# Editing a minibinder against bacterial superoxide dismutase

Target, bacterial superoxide dismutase: MKKVTQLFSAVLLMGIFTISSFQAKAHCEIPCGIYGDSVRIALLYEHIETIEKSMNQINELSKAETPDYNQLVRWVMNKEEHAKKMQEIVSQYFLHQRVKPTSSTDDAAFRKYIKQLELLHHISVFAMKSKQSTDLPIIDTLREKVHLFEHAYFDEHKH

Starting binder: GDDDQAREFRRFLRSPQFERFLDIAANDPDLARIFRQMLARAQRKLKSSDGSDAEVARIQIEFAQAVLRRRDDRDDDFQ

Co-folded model of the target and the binder:
Amino acid sequence: MKKVTQLFSAVLLMGIFTISSFQAKAHCEIPCGIYGDSVRIALLYEHIETIEKSMNQINELSKAETPDYNQLVRWVMNKEEHAKKMQEIVSQYFLHQRVKPTSSTDDAAFRKYIKQLELLHHISVFAMKSKQSTDLPIIDTLREKVHLFEHAYFDEHKH
Amino acid sequence: GDDDQAREFRRFLRSPQFERFLDIAANDPDLARIFRQMLARAQRKLKSSDGSDAEVARIQIEFAQAVLRRRDDRDDDFQ
């Protein structure tokens, strides 16, 4: 009787530790919360830099007397891919997981939520516009929108 | 050389990557302007070239025309 009770207790404790360890590892193995947010913001800035470089290379190649068409294609495709990755971060990470719907009955929280939505929408739109242009002022606007979103988002999350 | 470049261009023109590039480029009016300028340059090169250089210029013309034609088709659908 006592040995069986101790055996069941030991097995239960092992099961609890095993379950907790698996759950903790599954939930905490990938950075969650503010660390994951910072990684995605850094990726947004890196994508902007790559799009800007792509635009500069396209514009420079187009001025050559004998343009390298293969390099031109590579930069066009690179610009498209990195703009798409920005839109994926905006939708799949921030819109789907981080910027949660907020009740309009909390006026201050609702205004912060709407501001974050507005900025995320602008980031996605200007990422799309960067696919449709080699005009560098689009990059300035895109960088500004990411900066404003970063400020608004991390201020809400107790920057 | 020029013969290698012509073969590379022709292979690319038949590729799924070229079709995807055409779709992307057709949505960019700055690329349309760029390819109009590159078309004019390739046409001038064709007039002053023979052999392999002329063949490269003809492929460049075909390439630029494909971009501009795809955009004309897209403009009818989206404008």

All structures here, and all verdicts on whether binding rises, falls or holds, are computed rather than measured.

## Mutant 1

Problem: Binder loop residue Asp28 forms a salt bridge with target Lys79, rests against Gln132 and Ser133, and hydrogen-bonds to the Ser133 backbone. Does aspartate 28 to serine improve recognition?

Solution: No, predicted recognition worsens. Ser28 holds only target Gln132, the binder shifts, and its Asp30 loosens on target Thr134. Losing the salt bridge probably unsettles the loop.

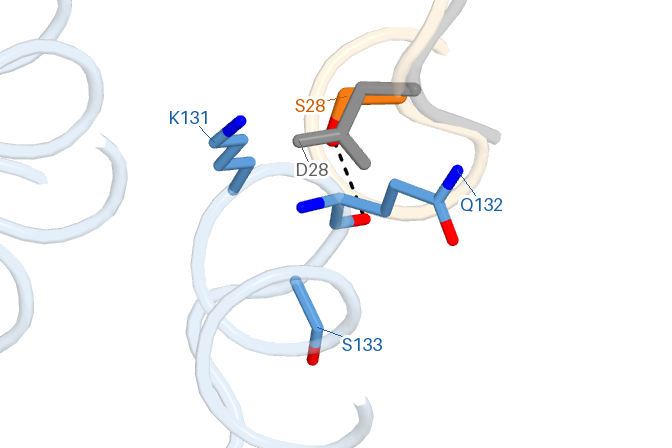
Aspartate 28 to serine near target Lys131, Gln132 and Ser133, the old binder overlaid on the new pose, with the old side chain gray, the new orange and target residues blue. The close-ups each come from a single predicted structure, whose polar contacts are dashed; the discussion ignores those that don't recur across predictions.

## Mutant 2

Problem: Binder Asp28 pairs with target Lys79, while Gln60, in the binder's fourth helix, lies against target Tyr69. Is binding lower or higher after aspartate 28 to methionine plus glutamine 60 to methionine?

Solution: Lower, by prediction. Met60 still meets Tyr69, and Met28 touches target Val76, Lys79 and Gln132. Nonpolar contact may be a poor substitute for the loop's polar bonds, but neither edit is isolated.

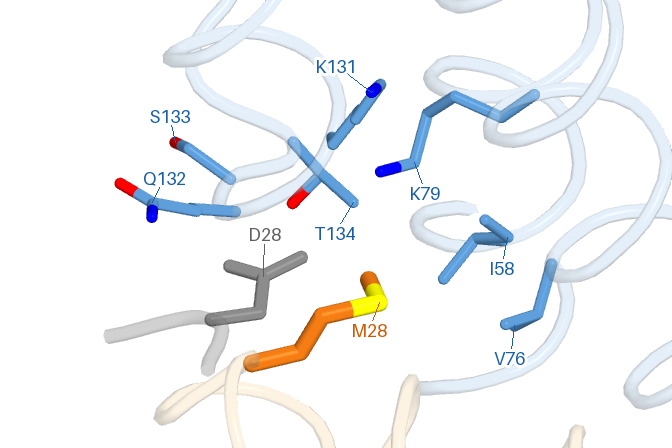
Aspartate 28 to methionine near target Val76, Lys79 and Gln132.

## Mutant 3

Problem: Binder Gln60 sits against target Tyr69. Would ordering glutamine 60 to glutamate give a better binder?

Solution: Yes, a better predicted binder, which becomes the working design. Glu60 only grazes target Thr66, while binder Lys45 gains a hydrogen bond to that threonine and binder Phe35 leaves Tyr69. The benefit may be indirect, since Glu60's own contacts hardly explain it.

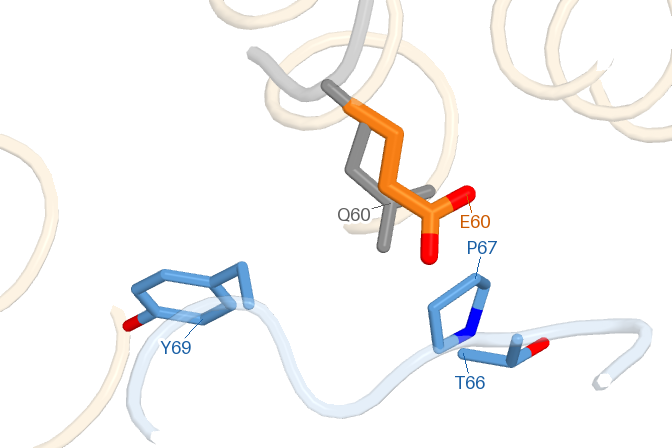
Glutamine 60 to glutamate near target Thr66, Pro67 and Tyr69.

## Mutant 4

Problem: Ile24, in the binder's second helix, leans on target Met77 and Glu80. How does isoleucine 24 to valine affect complex formation?

Solution: Complex formation is predicted to be favoured, and the edit joins the working design. Val24 keeps both partners, so the contacts leave the gain unexplained. A branched side chain one carbon smaller may fit the target helix more comfortably.

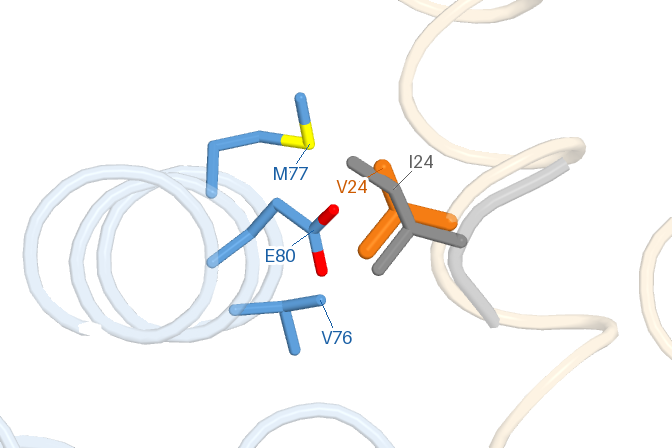
Isoleucine 24 to valine near target Val76, Met77 and Glu80.

## Mutant 5

Problem: In the binder's second helix, Arg20 brushes target Met77, and Phe21 covers Val73, Val76 and Met77. Is arginine 20 to leucine with phenylalanine 21 to isoleucine bad news for binding?

Solution: Yes, very bad news for predicted binding. No reliable docked structure emerges. Isoleucine may be too small to cover this hydrophobic patch, though Leu20 could also contribute.

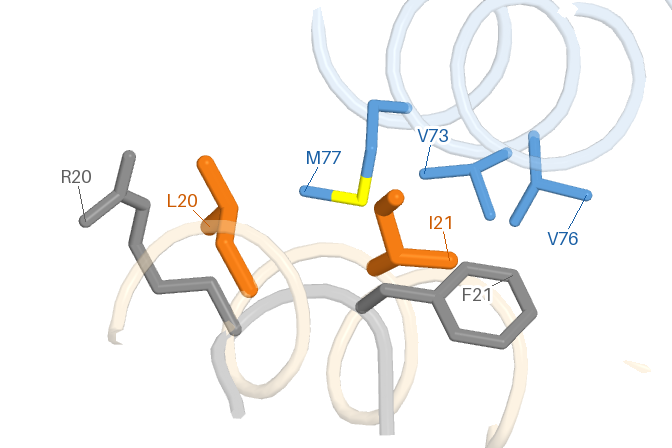
Arginine 20 to leucine and phenylalanine 21 to isoleucine, overlaid on the earlier pose near target Val73, Val76 and Met77.

## Mutant 6

Problem: Binder Asp28 bridges to target Lys79, and in the working design Glu60 now rests on target Tyr69. Does aspartate 28 to glutamate with glutamate 60 to aspartate improve recognition?

Solution: No, predicted recognition worsens sharply, leaving the binder's placement uncertain. Both charges are preserved, so side-chain length probably matters at one position or both.

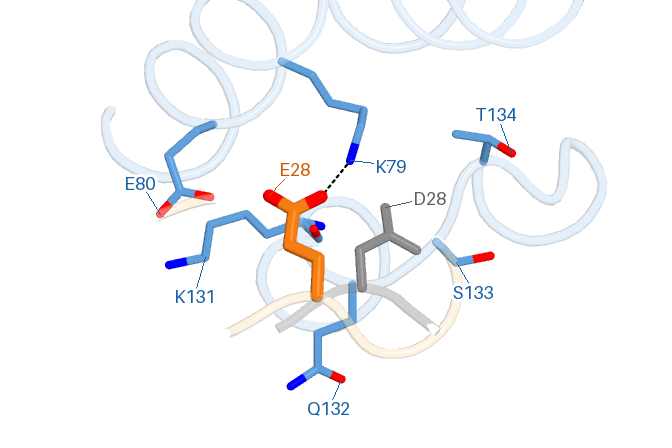
Aspartate 28 to glutamate near target Lys79, Gln132 and Ser133.

## Mutant 7

Problem: Binder Asp28 engages target Lys79, Gln132 and Ser133, and Glu60 meets target Tyr69. Is binding lower or higher after aspartate 28 to alanine plus glutamate 60 to arginine?

Solution: Far lower, by prediction. Arg60 still reaches Tyr69, but Ala28 touches only Gln132. Binder Asp30 releases target Thr134, and binder Lys45 loses its bond to target Thr66. Removing one acid and reversing the other's charge may each do harm.

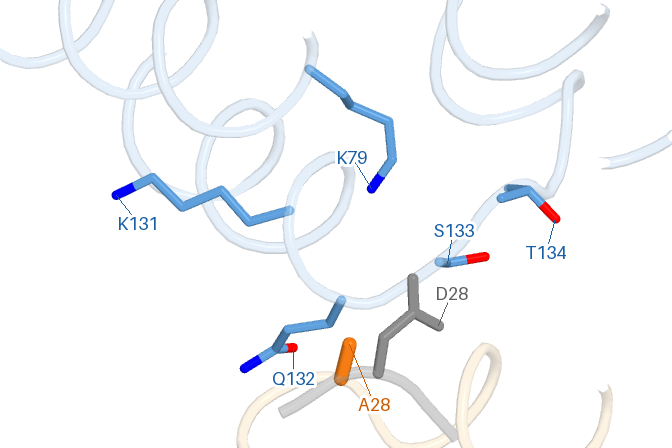
Aspartate 28 to alanine near target Lys79, Gln132 and Ser133.

## Mutant 8

Problem: Binder Val24 contacts target Met77 and Glu80, and Asp28 pairs with target Lys79. Would ordering valine 24 to alanine with aspartate 28 to tyrosine give a better binder?

Solution: No, a much worse predicted binder, with no dependable binding position. Alanine may leave a gap, and tyrosine replaces a compact acid with a bulky ring. Either could be responsible.

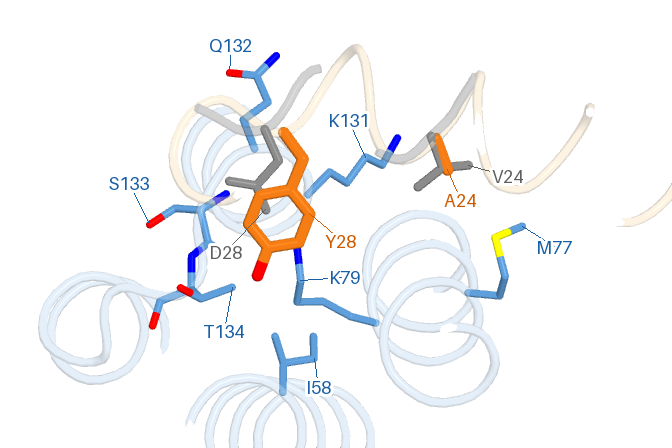
Valine 24 to alanine and aspartate 28 to tyrosine, overlaid on the earlier pose near target Met77, Lys79 and Gln132.

## Mutant 9

Problem: Asp30, in the binder's third helix, hydrogen-bonds to target Ser133 and the Thr134 backbone. Phe63, in its fourth, lies on target Tyr69 and Val73. How does aspartate 30 to alanine with phenylalanine 63 to leucine affect complex formation?

Solution: Complex formation is predicted to be strongly disfavoured, and no convincing arrangement appears. Alanine's side chain cannot hydrogen-bond and leucine offers less surface, so two separate patches may weaken together.

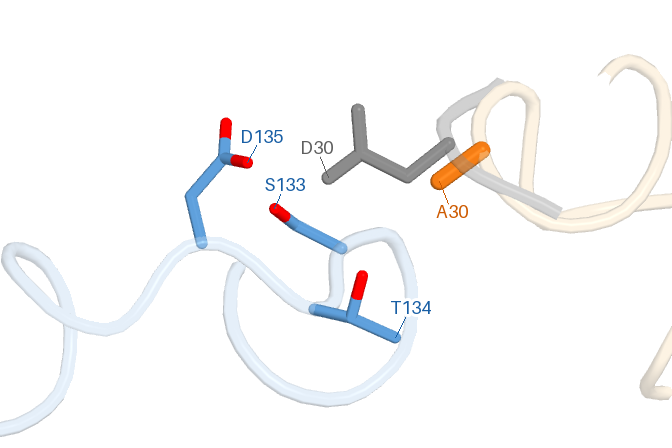
Aspartate 30 to alanine near target Ser133, Thr134 and Asp135.

## Mutant 10

Problem: Binder Asp28 pairs with target Lys79, while Lys45, in the third helix, hydrogen-bonds to target Thr66 and the Glu65 backbone. Is aspartate 28 to glutamine with lysine 45 to leucine bad news for binding?

Solution: Yes, predicted binding falls steeply. Gln28 hydrogen-bonds to Lys79 and the target's Lys131 backbone, without a salt bridge. Leu45 finds no lasting partner, the binder moves, and its Arg41 lets go of target Ser62. Weakening two polar anchors together is the likely cause.

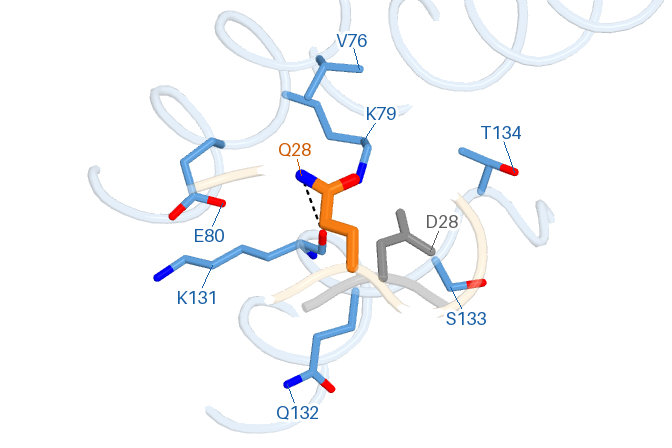
Aspartate 28 to glutamine near target Lys79, Lys131 and Gln132.

## Mutant 11

Problem: Binder Asp28 bonds to target Lys79 and Ser133, whereas Ile59, in the fourth helix, has no consistent target partner. Does aspartate 28 to asparagine with isoleucine 59 to alanine improve recognition?

Solution: No, predicted recognition worsens. Asn28 stays against target Gln132 and Ser133 but loses the salt bridge and hydrogen bond, suggesting that shape without charge is insufficient. Ala59 remains out of contact, though it could affect the binder's fold.

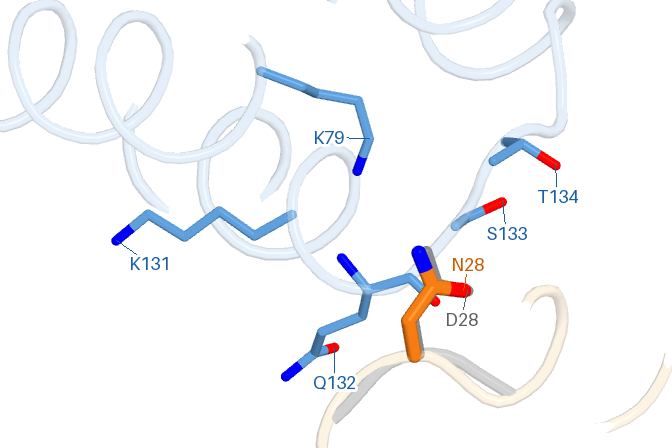
Aspartate 28 to asparagine near target Lys79, Gln132 and Ser133.

## Mutant 12

Problem: Ile34, in the binder's third helix, touches target Ser62, and Glu60 touches target Tyr69. Is binding lower or higher after isoleucine 34 to valine plus glutamate 60 to aspartate?

Solution: Much lower, by prediction, with no trustworthy complex. Both shortened side chains may fall short of their partners. Asp60 also features in mutant 6, which makes it a suspect, but it is never tested alone.

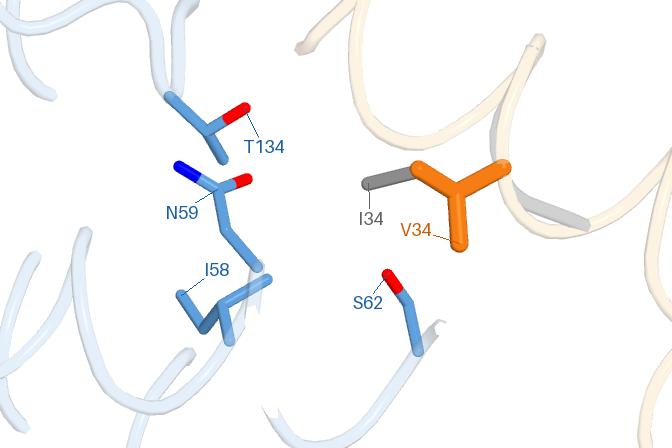
Isoleucine 34 to valine, overlaid on the earlier pose near target Ile58, Asn59 and Ser62.

## Mutant 13

Problem: Binder Asp30 hydrogen-bonds to target Ser133 and the Thr134 backbone. Would ordering aspartate 30 to asparagine give a better binder?

Solution: No, a far worse predicted binder. Asn30 bonds to target Thr134 and Asp135 instead, giving up Ser133. The loop's hydroxyl and backbone donors probably suit a charged carboxylate better than a neutral amide.

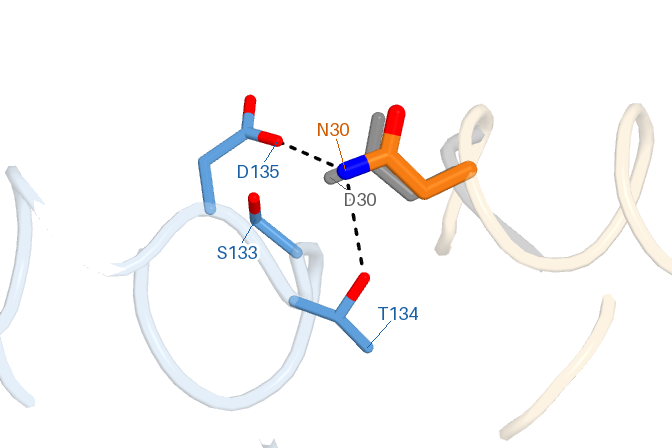
Aspartate 30 to asparagine near target Ser133, Thr134 and Asp135.

## Mutant 14

Problem: Asn27, ending the binder's second helix, skims target Gln132. How does asparagine 27 to aspartate affect complex formation?

Solution: It is predicted to leave complex formation essentially unaffected, and the working design keeps Asn27. Asp27 makes the same faint contact, while binder Arg20 settles against target Met77. This peripheral position seems indifferent to the added charge.

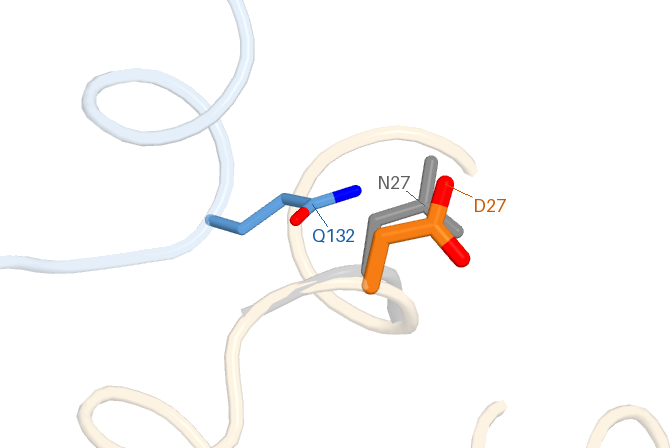
Asparagine 27 to aspartate near target Gln132.

## Mutant 15

Problem: Binder Val24 nestles against target Met77 and Glu80. Is valine 24 to lysine bad news for binding?

Solution: Yes, predicted binding drops severely, and no credible docking remains. Although Glu80 offers an opposite charge, the site apparently prefers compact hydrophobic contact to a long, charged side chain.

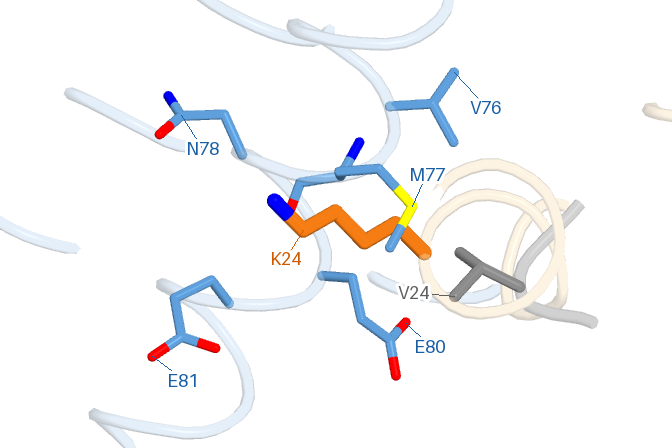
Valine 24 to lysine, overlaid on the earlier pose near target Met77, Glu80 and Glu81.

## Mutant 16

Problem: Met38, in the binder's third helix, contacts target Pro67, Tyr69 and Leu72. Val56, in its fourth, has no regular target partner. Does methionine 38 to phenylalanine with valine 56 to leucine improve recognition?

Solution: Yes, predicted recognition improves, and both edits enter the working design. Phe38 lies against target Ser62, Pro67 and Leu72, and Leu56 just reaches target Leu7. Binder Glu60 gains a hydrogen bond to Tyr69 and binder Arg41 meets target Glu65, while binder Phe63 leaves target Val73. The rigid ring may fill its niche better, but the credit cannot be divided.

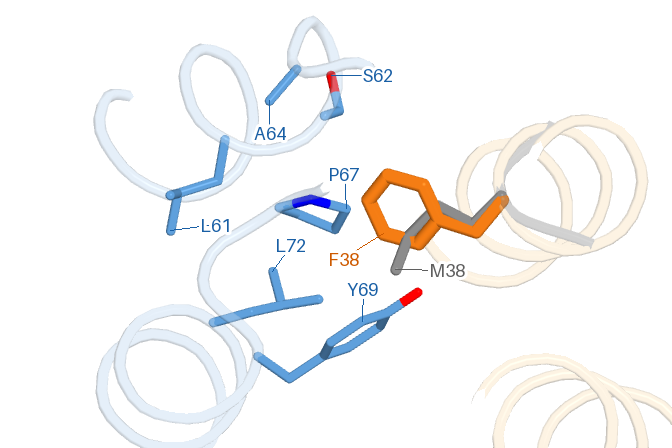
Methionine 38 to phenylalanine near target Ser62, Pro67 and Leu72, the old binder overlaid on the new pose.

## Mutant 17

Problem: Binder Asp28 still engages target Lys79, Gln132 and Ser133. Is binding lower or higher after aspartate 28 to glutamine alone?

Solution: Lower, by prediction. Gln28 again trades the salt bridge for hydrogen bonds to Lys79 and the target's Lys131 backbone, and binder Asp30 loosens on target Thr134. The milder loss than in mutant 10 suggests that Leu45 also hurts there, although the working designs differ.

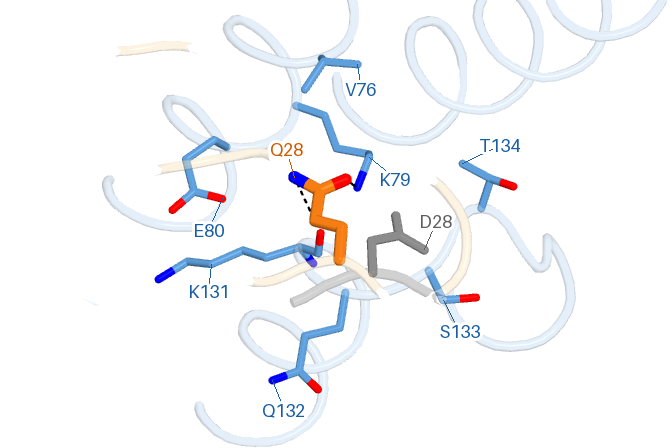
Aspartate 28 to glutamine near target Lys79, Lys131 and Gln132.

## The resulting design

Mutant 16 is the best overall, with a confidently modelled interface and far better predicted binding than the start. It carries glutamine 60 to glutamate, isoleucine 24 to valine, methionine 38 to phenylalanine and valine 56 to leucine.

Final binder: GDDDQAREFRRFLRSPQFERFLDVAANDPDLARIFRQFLARAQRKLKSSDGSDAELARIEIEFAQAVLRRRDDRDDDFQ

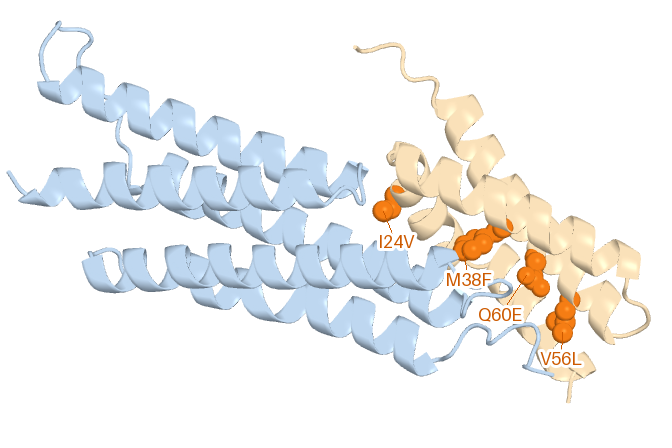
The final complex, with the target pale blue, the binder pale orange and side chains that differ from the start as orange spheres.

## What this target wants

The predictions favour aspartate at binder positions 28 and 30, facing target Lys79 and the Ser133–Thr134 loop. Every mutant replacing either fares worse, suggesting that both charge and short reach matter.

They also favour hydrophobic cover along the target helix from Tyr69 to Met77. Binder Phe9, Phe12, Phe21, Leu31, Phe35 and Phe63 supply it, with compact valine preferred at 24 and Phe38, introduced alongside Leu56, beside target Pro67 and Leu72.

At the polar edge, the favoured design bonds binder Glu60 to target Tyr69, and binder Arg41, Arg44 and Lys45 to the target stretch from Ser62 to Thr66.

The clearest edits to avoid are neutral replacements at binder positions 28 and 30, and lysine at 24. Shrinking Phe21, Ile34, Glu60 or Phe63, reversing the charge at 60, or replacing Lys45 also looks risky, though that evidence comes only from paired edits.